Researcher: The target is UPF0235 protein ENS53_04965 from Bryobacterales: MFDTVDLKIKVIPKSSRNEIAGRLPDGTLRVKVAAPPEKGKANAELRSFLARRLGVAKSAVTIVAGEASHHKVVRVEGGESGWLERLRPDGPET

The starting binder is a nanobody: QVQLVESGGGLVQAGGSLKVSCAASGRGSSFMAMAWFRQAPGKEREFVSGITYEGSPEYADSVKGRFTISRDNTKNTVSLQMDSLKPEDTAVYYCAATRLLLNLLGNEKDYRYWGQGTQVTVSS

Structure prediction before any mutation:
């Protein structure tokens, strides 16, 4: 159990589904979001997706850097045992 | 505000052992990774060893089999047991920490929090 984790995320908007598509060598998660890129829509969908995936409240998921960029840092506060395993990619990493 | 404080450095003869420790204090001092870097005179700082919150260790090739990293998440402490020390291990040892979830622990640019360093001197 720990207080917070920061996730480096490369957001891929306009996808058919929300998914964790892979992990870059530096640890960055490639995350596809089912939302357009404009004006916070992708950000809102990203926060909702991660909250549901990790079993935390949406308020526990904060974009702390890169709000206007595809390259973001997202802070997650709290967490249940095993929630880090829920960040594994949703299939073959490409 | 987060503070990292190293301890346990000193002078030891070649072939000897030394343990360095680093305690993290302050709000949000539970880190996803903690690591040791070192800098010898006239050299660039280099990765020594790191360990994830889950306890998965990583070692630089030059220290594998001689150094053992461990962490105590209840005390927010990381330790490096250094055995079979060589004169080339002489350096200032720095504790570093990050909240980033990393695949590879050896890139110093991923670490946001740094201690002031502790001197380790290995005499021949």
């Amino acid at each position: 159990m720990f207080d917070t984790v920061d996730l480096k995320i490369k957001v891929i908007p306009k996808s058919s589904r929300n998914e964790i598509a892979g992990r870059l060598p530096d640890g960055t998660l490639r995350v596809k979001v089912a939302a357009p890129p404009e004006k916070g829509k992708a950000n809102a969908e990203l926060r909702s997706f991660l909250a549901r995936r990790l079993g935390v409240a949406k308020s526990a998921v904060t974009i702390v850097a890169g709000e206007a960029s595809h390259h973001k840092v997202v802070r997650v506060e709290g967490g249940e045992s095993g929630w880090l395993e829920r960040l594994r990619p949703d299939g073959p990493e490409t | 505000q987060v503070q990292l404080v190293e301890s346990g450095g000193g002078l030891v003869q070649a072939g000897g052992s030394l343990k360095v420790s680093c305690a993290a204090s302050g709000r949000g001092s539970s880190f996803m990774a903690m690591a040791w870097f070192r800098q010898a005179p006239g050299k660039e700082r280099e990765f020594v060893s790191g360990i994830t919150y889950e306890g998965s260790p990583e070692y630089a090739d030059s220290v594998k089999g001689r150094f053992t990293i461990s962490r105590d998440n209840t005390k927010n402490t990381v330790s490096l047991q250094m055995d079979s020390l060589k004169p080339e291990d002489t350096a200032v040892y720095y504790c570093a920490a990050t909240r980033l979830l990393l695949n590879l622990l050896g890139n110093e640019k991923d670490y946001r929090y740094w201690g002031q360093g502790t001197q380790v001197t290995v005499s021949s």

Where do they meet?

Modeller: Every structure and binding change here is computed, with nothing measured. Numbering is sequential along each chain, without an antibody scheme. In the binder's CDR3, Arg99 and Leu101 form backbone hydrogen bonds with Asp6 on a target strand. Binder Asp110 makes a salt bridge with target Lys8, and binder Arg112 sits near the like charge of target Arg75. From CDR1, Met32 rests against target Val5.

Researcher: I need a binder at least as good as the start. Does S30G/Y53S/N103D/L104D clear that bar?

Modeller: No, it is predicted to fall short, so the start remains the incumbent. There, binder Asn103 hydrogen-bonds to target Arg23 and the Leu24 backbone, and binder Tyr53 to the backbone of target Met1. The other two positions only graze the target. Losing those bonds may matter, but the variant cannot be placed reliably.

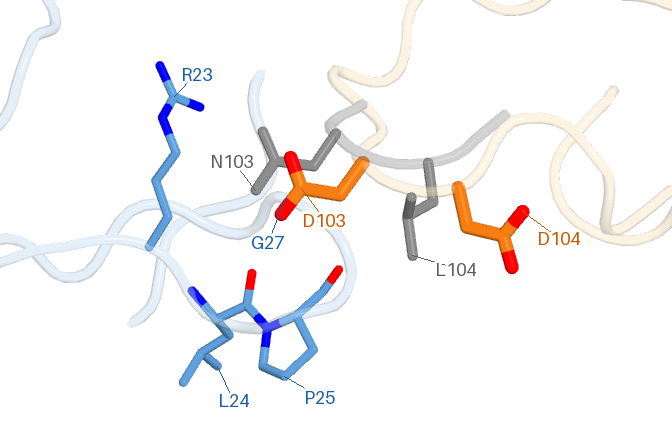
N103D and L104D near target Arg23, Leu24, Pro25 and Gly27, with old side chains gray, new ones orange and target residues blue. Only one of the repeated predictions is pictured each time, with dashes for its possible hydrogen bonds; the description keeps to bonds found in a majority of the models.

Researcher: Is S30R/M32L/E54S/N103H going to bind the target worse?

Modeller: Yes, the prediction is worse. The edits alter binder Met32, which touches target Val5, and put a bulkier ring in place of Asn103 beside target Arg23. No dependable pose emerges, and the four edits cannot be separated.

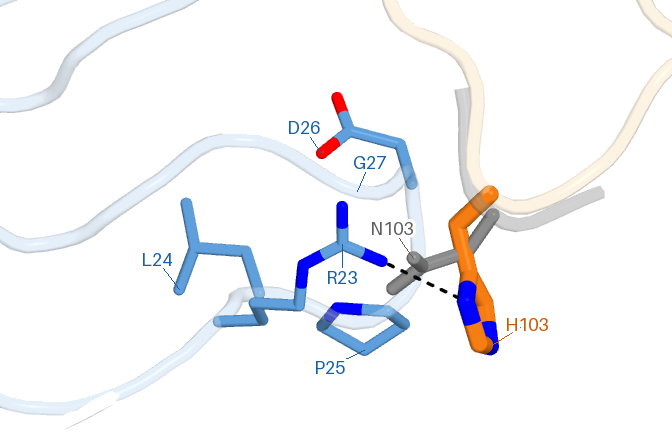
N103H beside target residues Arg23 to Gly27.

Researcher: Would you expect Y53R/L100I/L102W to destabilise the complex?

Modeller: No, the complex is likely stabilised, and this becomes the incumbent. Binder Leu102 only brushes target Asp26, whereas Trp102 lies against target Arg23, Gly27, Leu29 and Leu87. Its broad ring plausibly covers a largely nonpolar patch, though this round doesn't isolate it. Binder Ile100 keeps contact with target Lys8 but not Asp6, and Arg53 lacks the bond to target Met1. Elsewhere, binder Leu104 now reaches target Asp26, while Asn103 stops leaning on target Arg23.

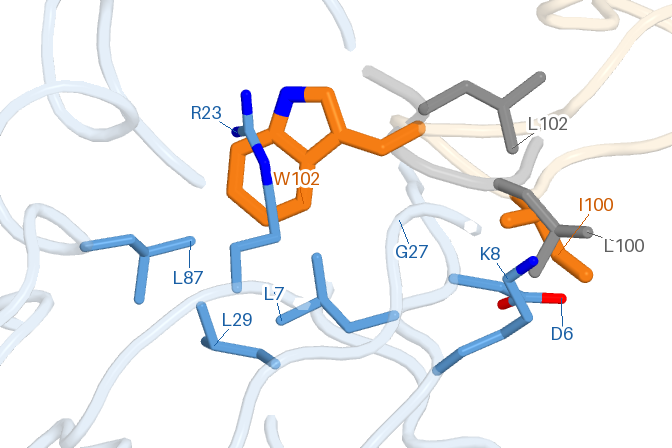
L102W and L100I with target Lys8, Arg23, Gly27, Leu29 and Leu87.

Researcher: What is the expected outcome of D110E relative to that incumbent?

Modeller: Binding is likely much impaired, so Asp110 stays. It lies against target Lys8 and forms a salt bridge with it. Glutamate keeps the charge and adds just one methylene, yet the variant has no trustworthy pose. The contacts don't explain so large a loss.

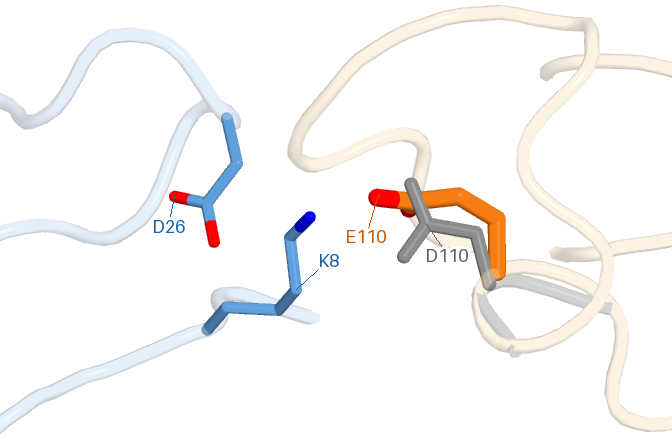
D110E laid onto the earlier design's pose, near target Lys8 and Asp26.

Researcher: Is R99A/L104M/D110Q/R112P likely to harm binding?

Modeller: Yes, it is likely very harmful. Alanine removes most of a side chain that touches target Thr4 and Asp6, glutamine removes the charge facing target Lys8, and proline constrains the CDR3 backbone. Any of these could contribute, but the new contacts are too uncertain to read.

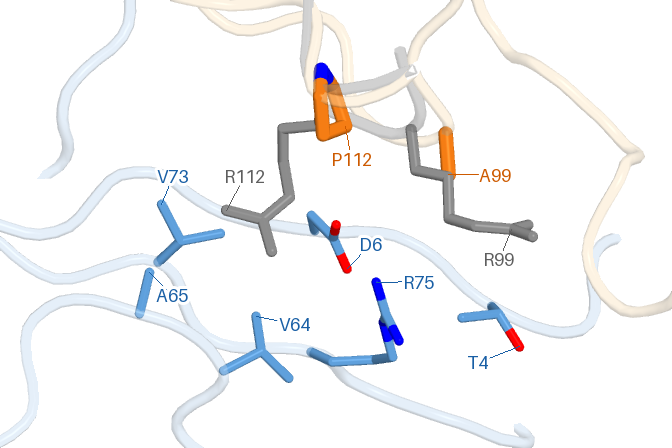
R99A and R112P laid onto the earlier design's pose, near target Thr4, Asp6 and Arg75.

Researcher: What does R99Y/N103P/R112K/Y113F do to affinity?

Modeller: It raises predicted affinity, and all four edits carry forward. Binder Arg99 and Arg112 both sit near target Arg75 beforehand. Tyr99 keeps the contacts with target Thr4 and Asp6, including the backbone bond, without the positive charge. Binder Lys112, Pro103 and Phe113 make no lasting contact. Relief of charge repulsion is a reasonable inference.

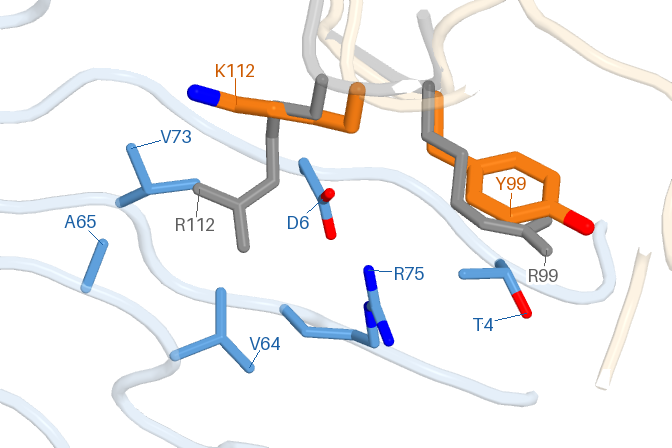
R99Y and R112K with target Thr4, Asp6 and Arg75.

Researcher: Does S29T/R53S/L101R/W102M at least match this incumbent?

Modeller: No, it is predicted to fall far short. Binder Leu101 nestles among target Val5, Leu7 and Leu84, a nonpolar setting probably ill suited to arginine. The round also removes the Trp102 ring and alters Ser29, which hydrogen-bonds to target Thr4. Without a credible pose, the cause stays open.

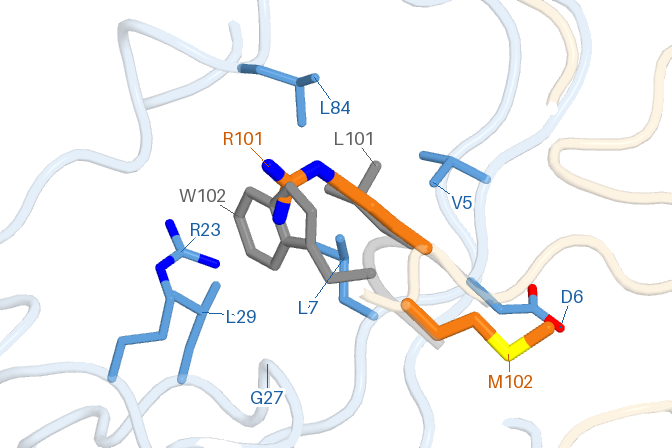
L101R and W102M with target Val5, Leu7, Arg23, Leu29 and Leu84.

Researcher: On the present incumbent, is D110E going to bind worse?

Modeller: No, it is predicted to bind better, and it is kept. Binder Glu110 retains the salt bridge to target Lys8 and adds close packing against it, which Asp110 lacks in this design. The same edit fares very badly before R99Y/N103P/R112K/Y113F, so the value of the extra reach seems to depend on the surrounding loop.

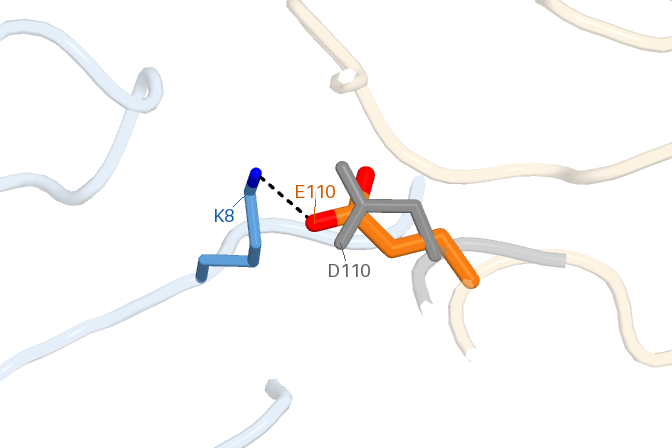
D110E beside target Lys8.

Researcher: Would you expect Y99R/W102N/L104G to destabilise the complex?

Modeller: Yes, likely severely. Binder Arg99 loses the tyrosine's contacts with target Val5 and Arg75. Asn102 gains a backbone hydrogen bond with target Lys8, but keeps only Gly27 of the tryptophan's target partners. Gly104 has no side chain to lay on target Asp26. The new bond apparently cannot repay so much lost packing.

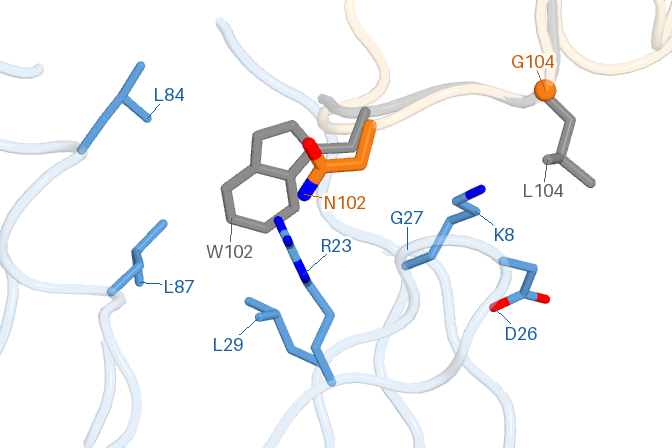
W102N and L104G with target Lys8, Asp26, Gly27 and Leu29.

Researcher: Give me the expected outcome of S30T/R53S/Y99F/L101Q.

Modeller: Likely far weaker than the incumbent. Binder Gln101 keeps the backbone bond to target Asp6 and touches Trp83 and Leu84, but leaves Val5 and Leu7. Binder Phe99 loses target Val5 and Arg75, and Trp102 loses target Leu87. A polar amide in a nonpolar spot is one suspect among several.

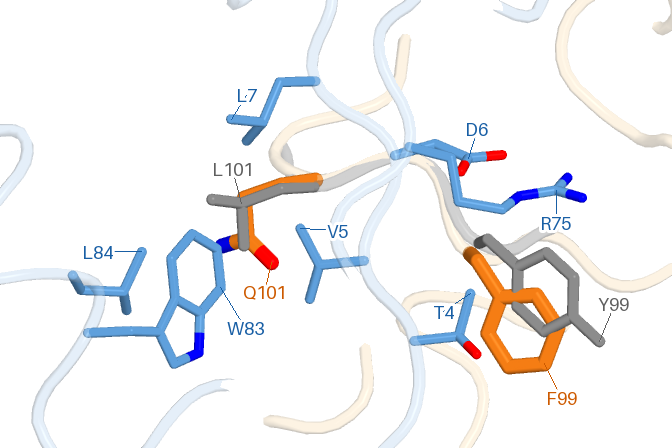
L101Q and Y99F with target Val5, Leu7, Arg75, Trp83 and Leu84.

Researcher: Is S30A likely to be harmful?

Modeller: No, likely neutral, and the incumbent stays. Binder Ser30 only skims target Asp3 and Thr4, and alanine still skims Thr4, so the hydroxyl appears to contribute little.

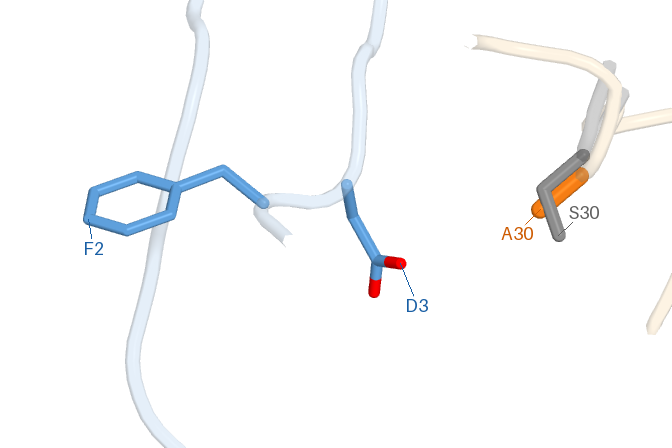
S30A near target Phe2 and Asp3.

Researcher: What does S30L/I100V/L104F do to affinity?

Modeller: It sharply lowers predicted affinity. Locally little changes: binder Val100 still meets target Lys8, and Phe104 target Asp26. But binder Tyr99, Leu101 and Trp102 lose target Arg75, Leu84 and Leu87 respectively. That suggests CDR3 seats less well, despite new hydrogen bonds from binder Ser29 to target Thr4.

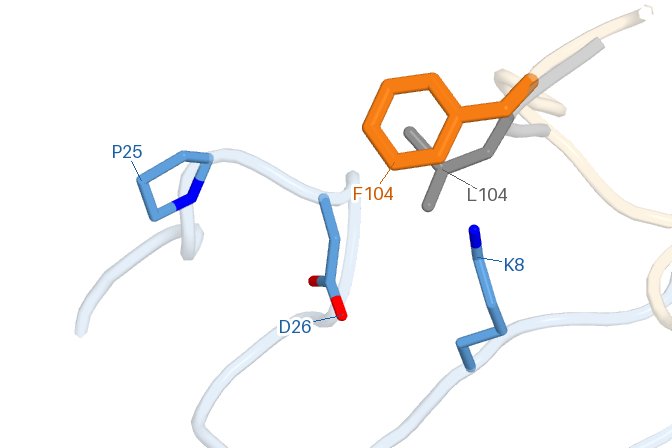
L104F near target Lys8, Pro25 and Asp26.

Researcher: I need something no weaker than the incumbent. Does L101F qualify?

Modeller: No, it is predicted to miss by a wide margin. Like leucine, phenylalanine touches target Val5, Leu7 and Leu84 and keeps the backbone bond to Asp6, so the contacts don't explain the loss. Perhaps the larger, flat ring fits this space poorly.

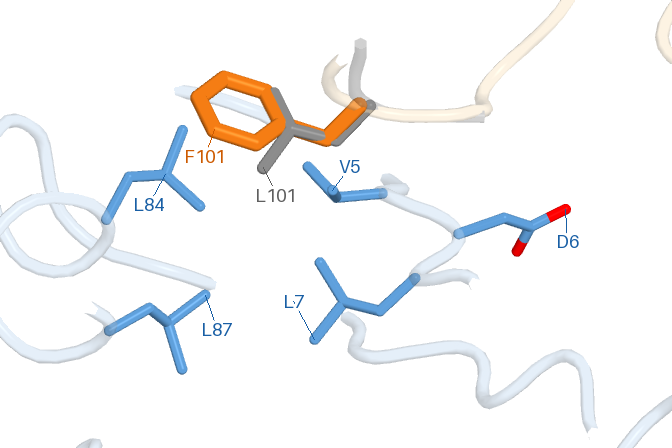
L101F among target Val5, Asp6, Leu7, Leu84 and Leu87.

Researcher: Is R53Y/Y99R/W102L/K112Q going to bind worse?

Modeller: Yes, modelled binding is worse. Binder Arg99 retains only the backbone bond, Leu102 misses target Leu29 and Leu87, and Glu110 loses its packing against target Lys8. Binder Gln112 gains a hydrogen bond to target Asp6, and Tyr53 reaches target Phe2, but these seem insufficient compensation.

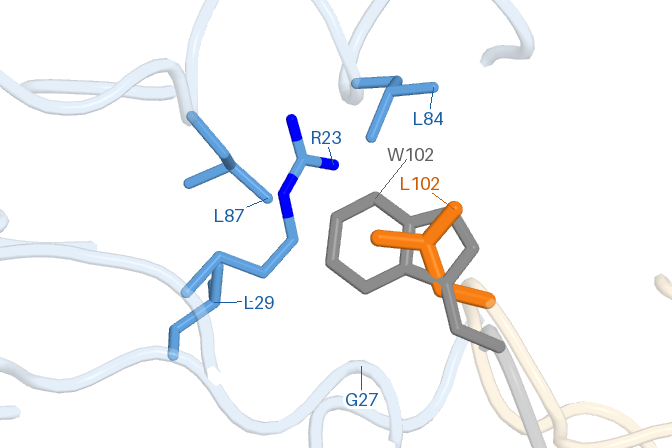
W102L with target Arg23, Gly27, Leu29, Leu84 and Leu87.

Researcher: Would you expect Y99W to destabilise the complex?

Modeller: No, stability likely stays the same, and Tyr99 is retained. Tryptophan covers the same target residues, Thr4, Val5, Asp6 and Arg75, and preserves the backbone bond. Either aromatic side chain appears to serve.

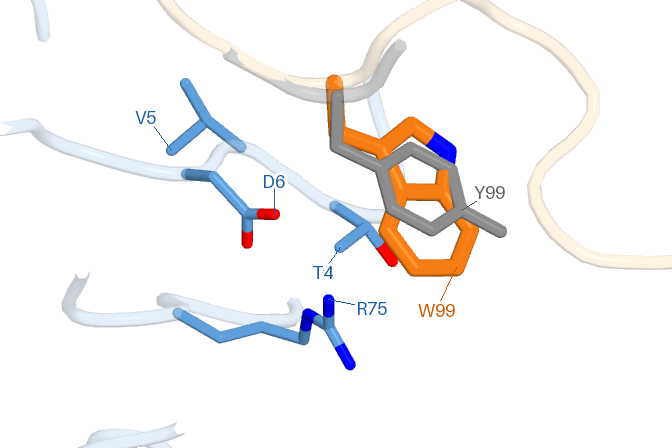
Y99W against target Thr4, Val5, Asp6 and Arg75.

Researcher: How is E110Q expected to compare with the incumbent?

Modeller: Binding is likely greatly impaired. Glutamine is about glutamate's size but neutral, and both the salt bridge and the packing with target Lys8 disappear. The binder shifts position, and its Tyr99 loses target Arg75. As a single edit, this points to the charge helping to anchor the loop.

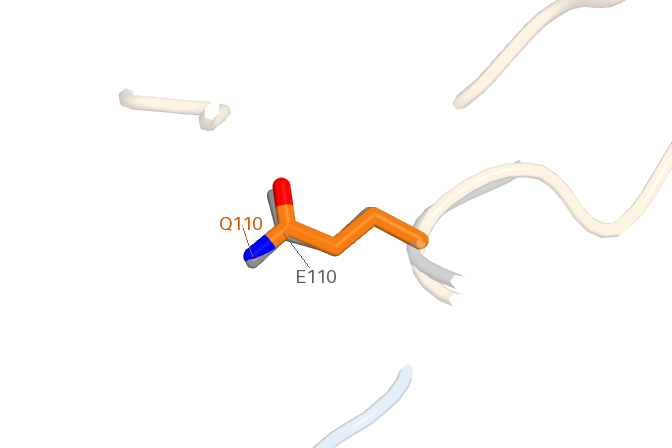
E110Q with the old binder laid onto the new pose, and no target residue close enough to draw.

Researcher: Is R53V/Y99H/W102M/L104N likely to harm binding?

Modeller: Yes, likely a great deal. Binder Met102 keeps only target Arg23, and Asn104 scarcely reaches target Asp26. Binder His99 gains a hydrogen bond to the target's Thr4 backbone but loses Val5 and Arg75. Lost packing probably outweighs that bond and Val53's new contact with target Phe2.

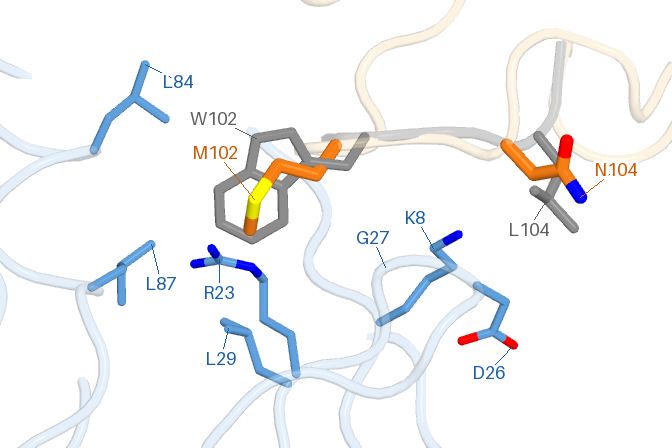
W102M and L104N with target Arg23, Asp26, Leu29, Leu84 and Leu87.

Researcher: Which design is best overall?

Modeller: The one carrying Y53R/R99Y/L100I/L102W/N103P/D110E/R112K/Y113F. It is predicted to bind far better than the start, with a confidently modelled interface. Its sequence is: QVQLVESGGGLVQAGGSLKVSCAASGRGSSFMAMAWFRQAPGKEREFVSGITREGSPEYADSVKGRFTISRDNTKNTVSLQMDSLKPEDTAVYYCAATYILWPLLGNEKEYKFWGQGTQVTVSS

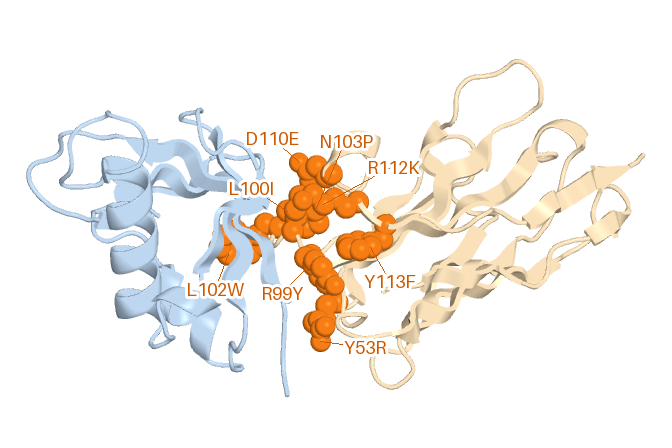
The final complex, with the target pale blue, the binder pale orange and side chains that differ from the start as orange spheres.

Researcher: What does this target want from a binder?

Modeller: The predictions favor a CDR3 that pairs its backbone with target Asp6 through positions 99 and 101, with well-fitted side chains around it. Those backbone bonds survive in several much poorer variants, so they seem insufficient alone.

At binder position 99, the preference is tyrosine or tryptophan, spanning the target strand and Arg75. At 101 it is leucine, against target Val5, Leu7 and Leu84. At 102 it is tryptophan, across target Arg23, Gly27, Leu29, Leu84 and Leu87, although that evidence always involves accompanying edits. At 110 it is a negative charge for target Lys8, with glutamate preferred only in the later loop. Binder Met32, Ile100 and Leu104 supply supporting contacts, while position 30 tolerates alanine.

The predictions argue against neutralising 110 or putting phenylalanine at 101. Less directly, they disfavor polar residues at 101, smaller ones at 102, and positive charge near target Arg75. They also favor rechecking even a conservative edit once the surrounding loop changes.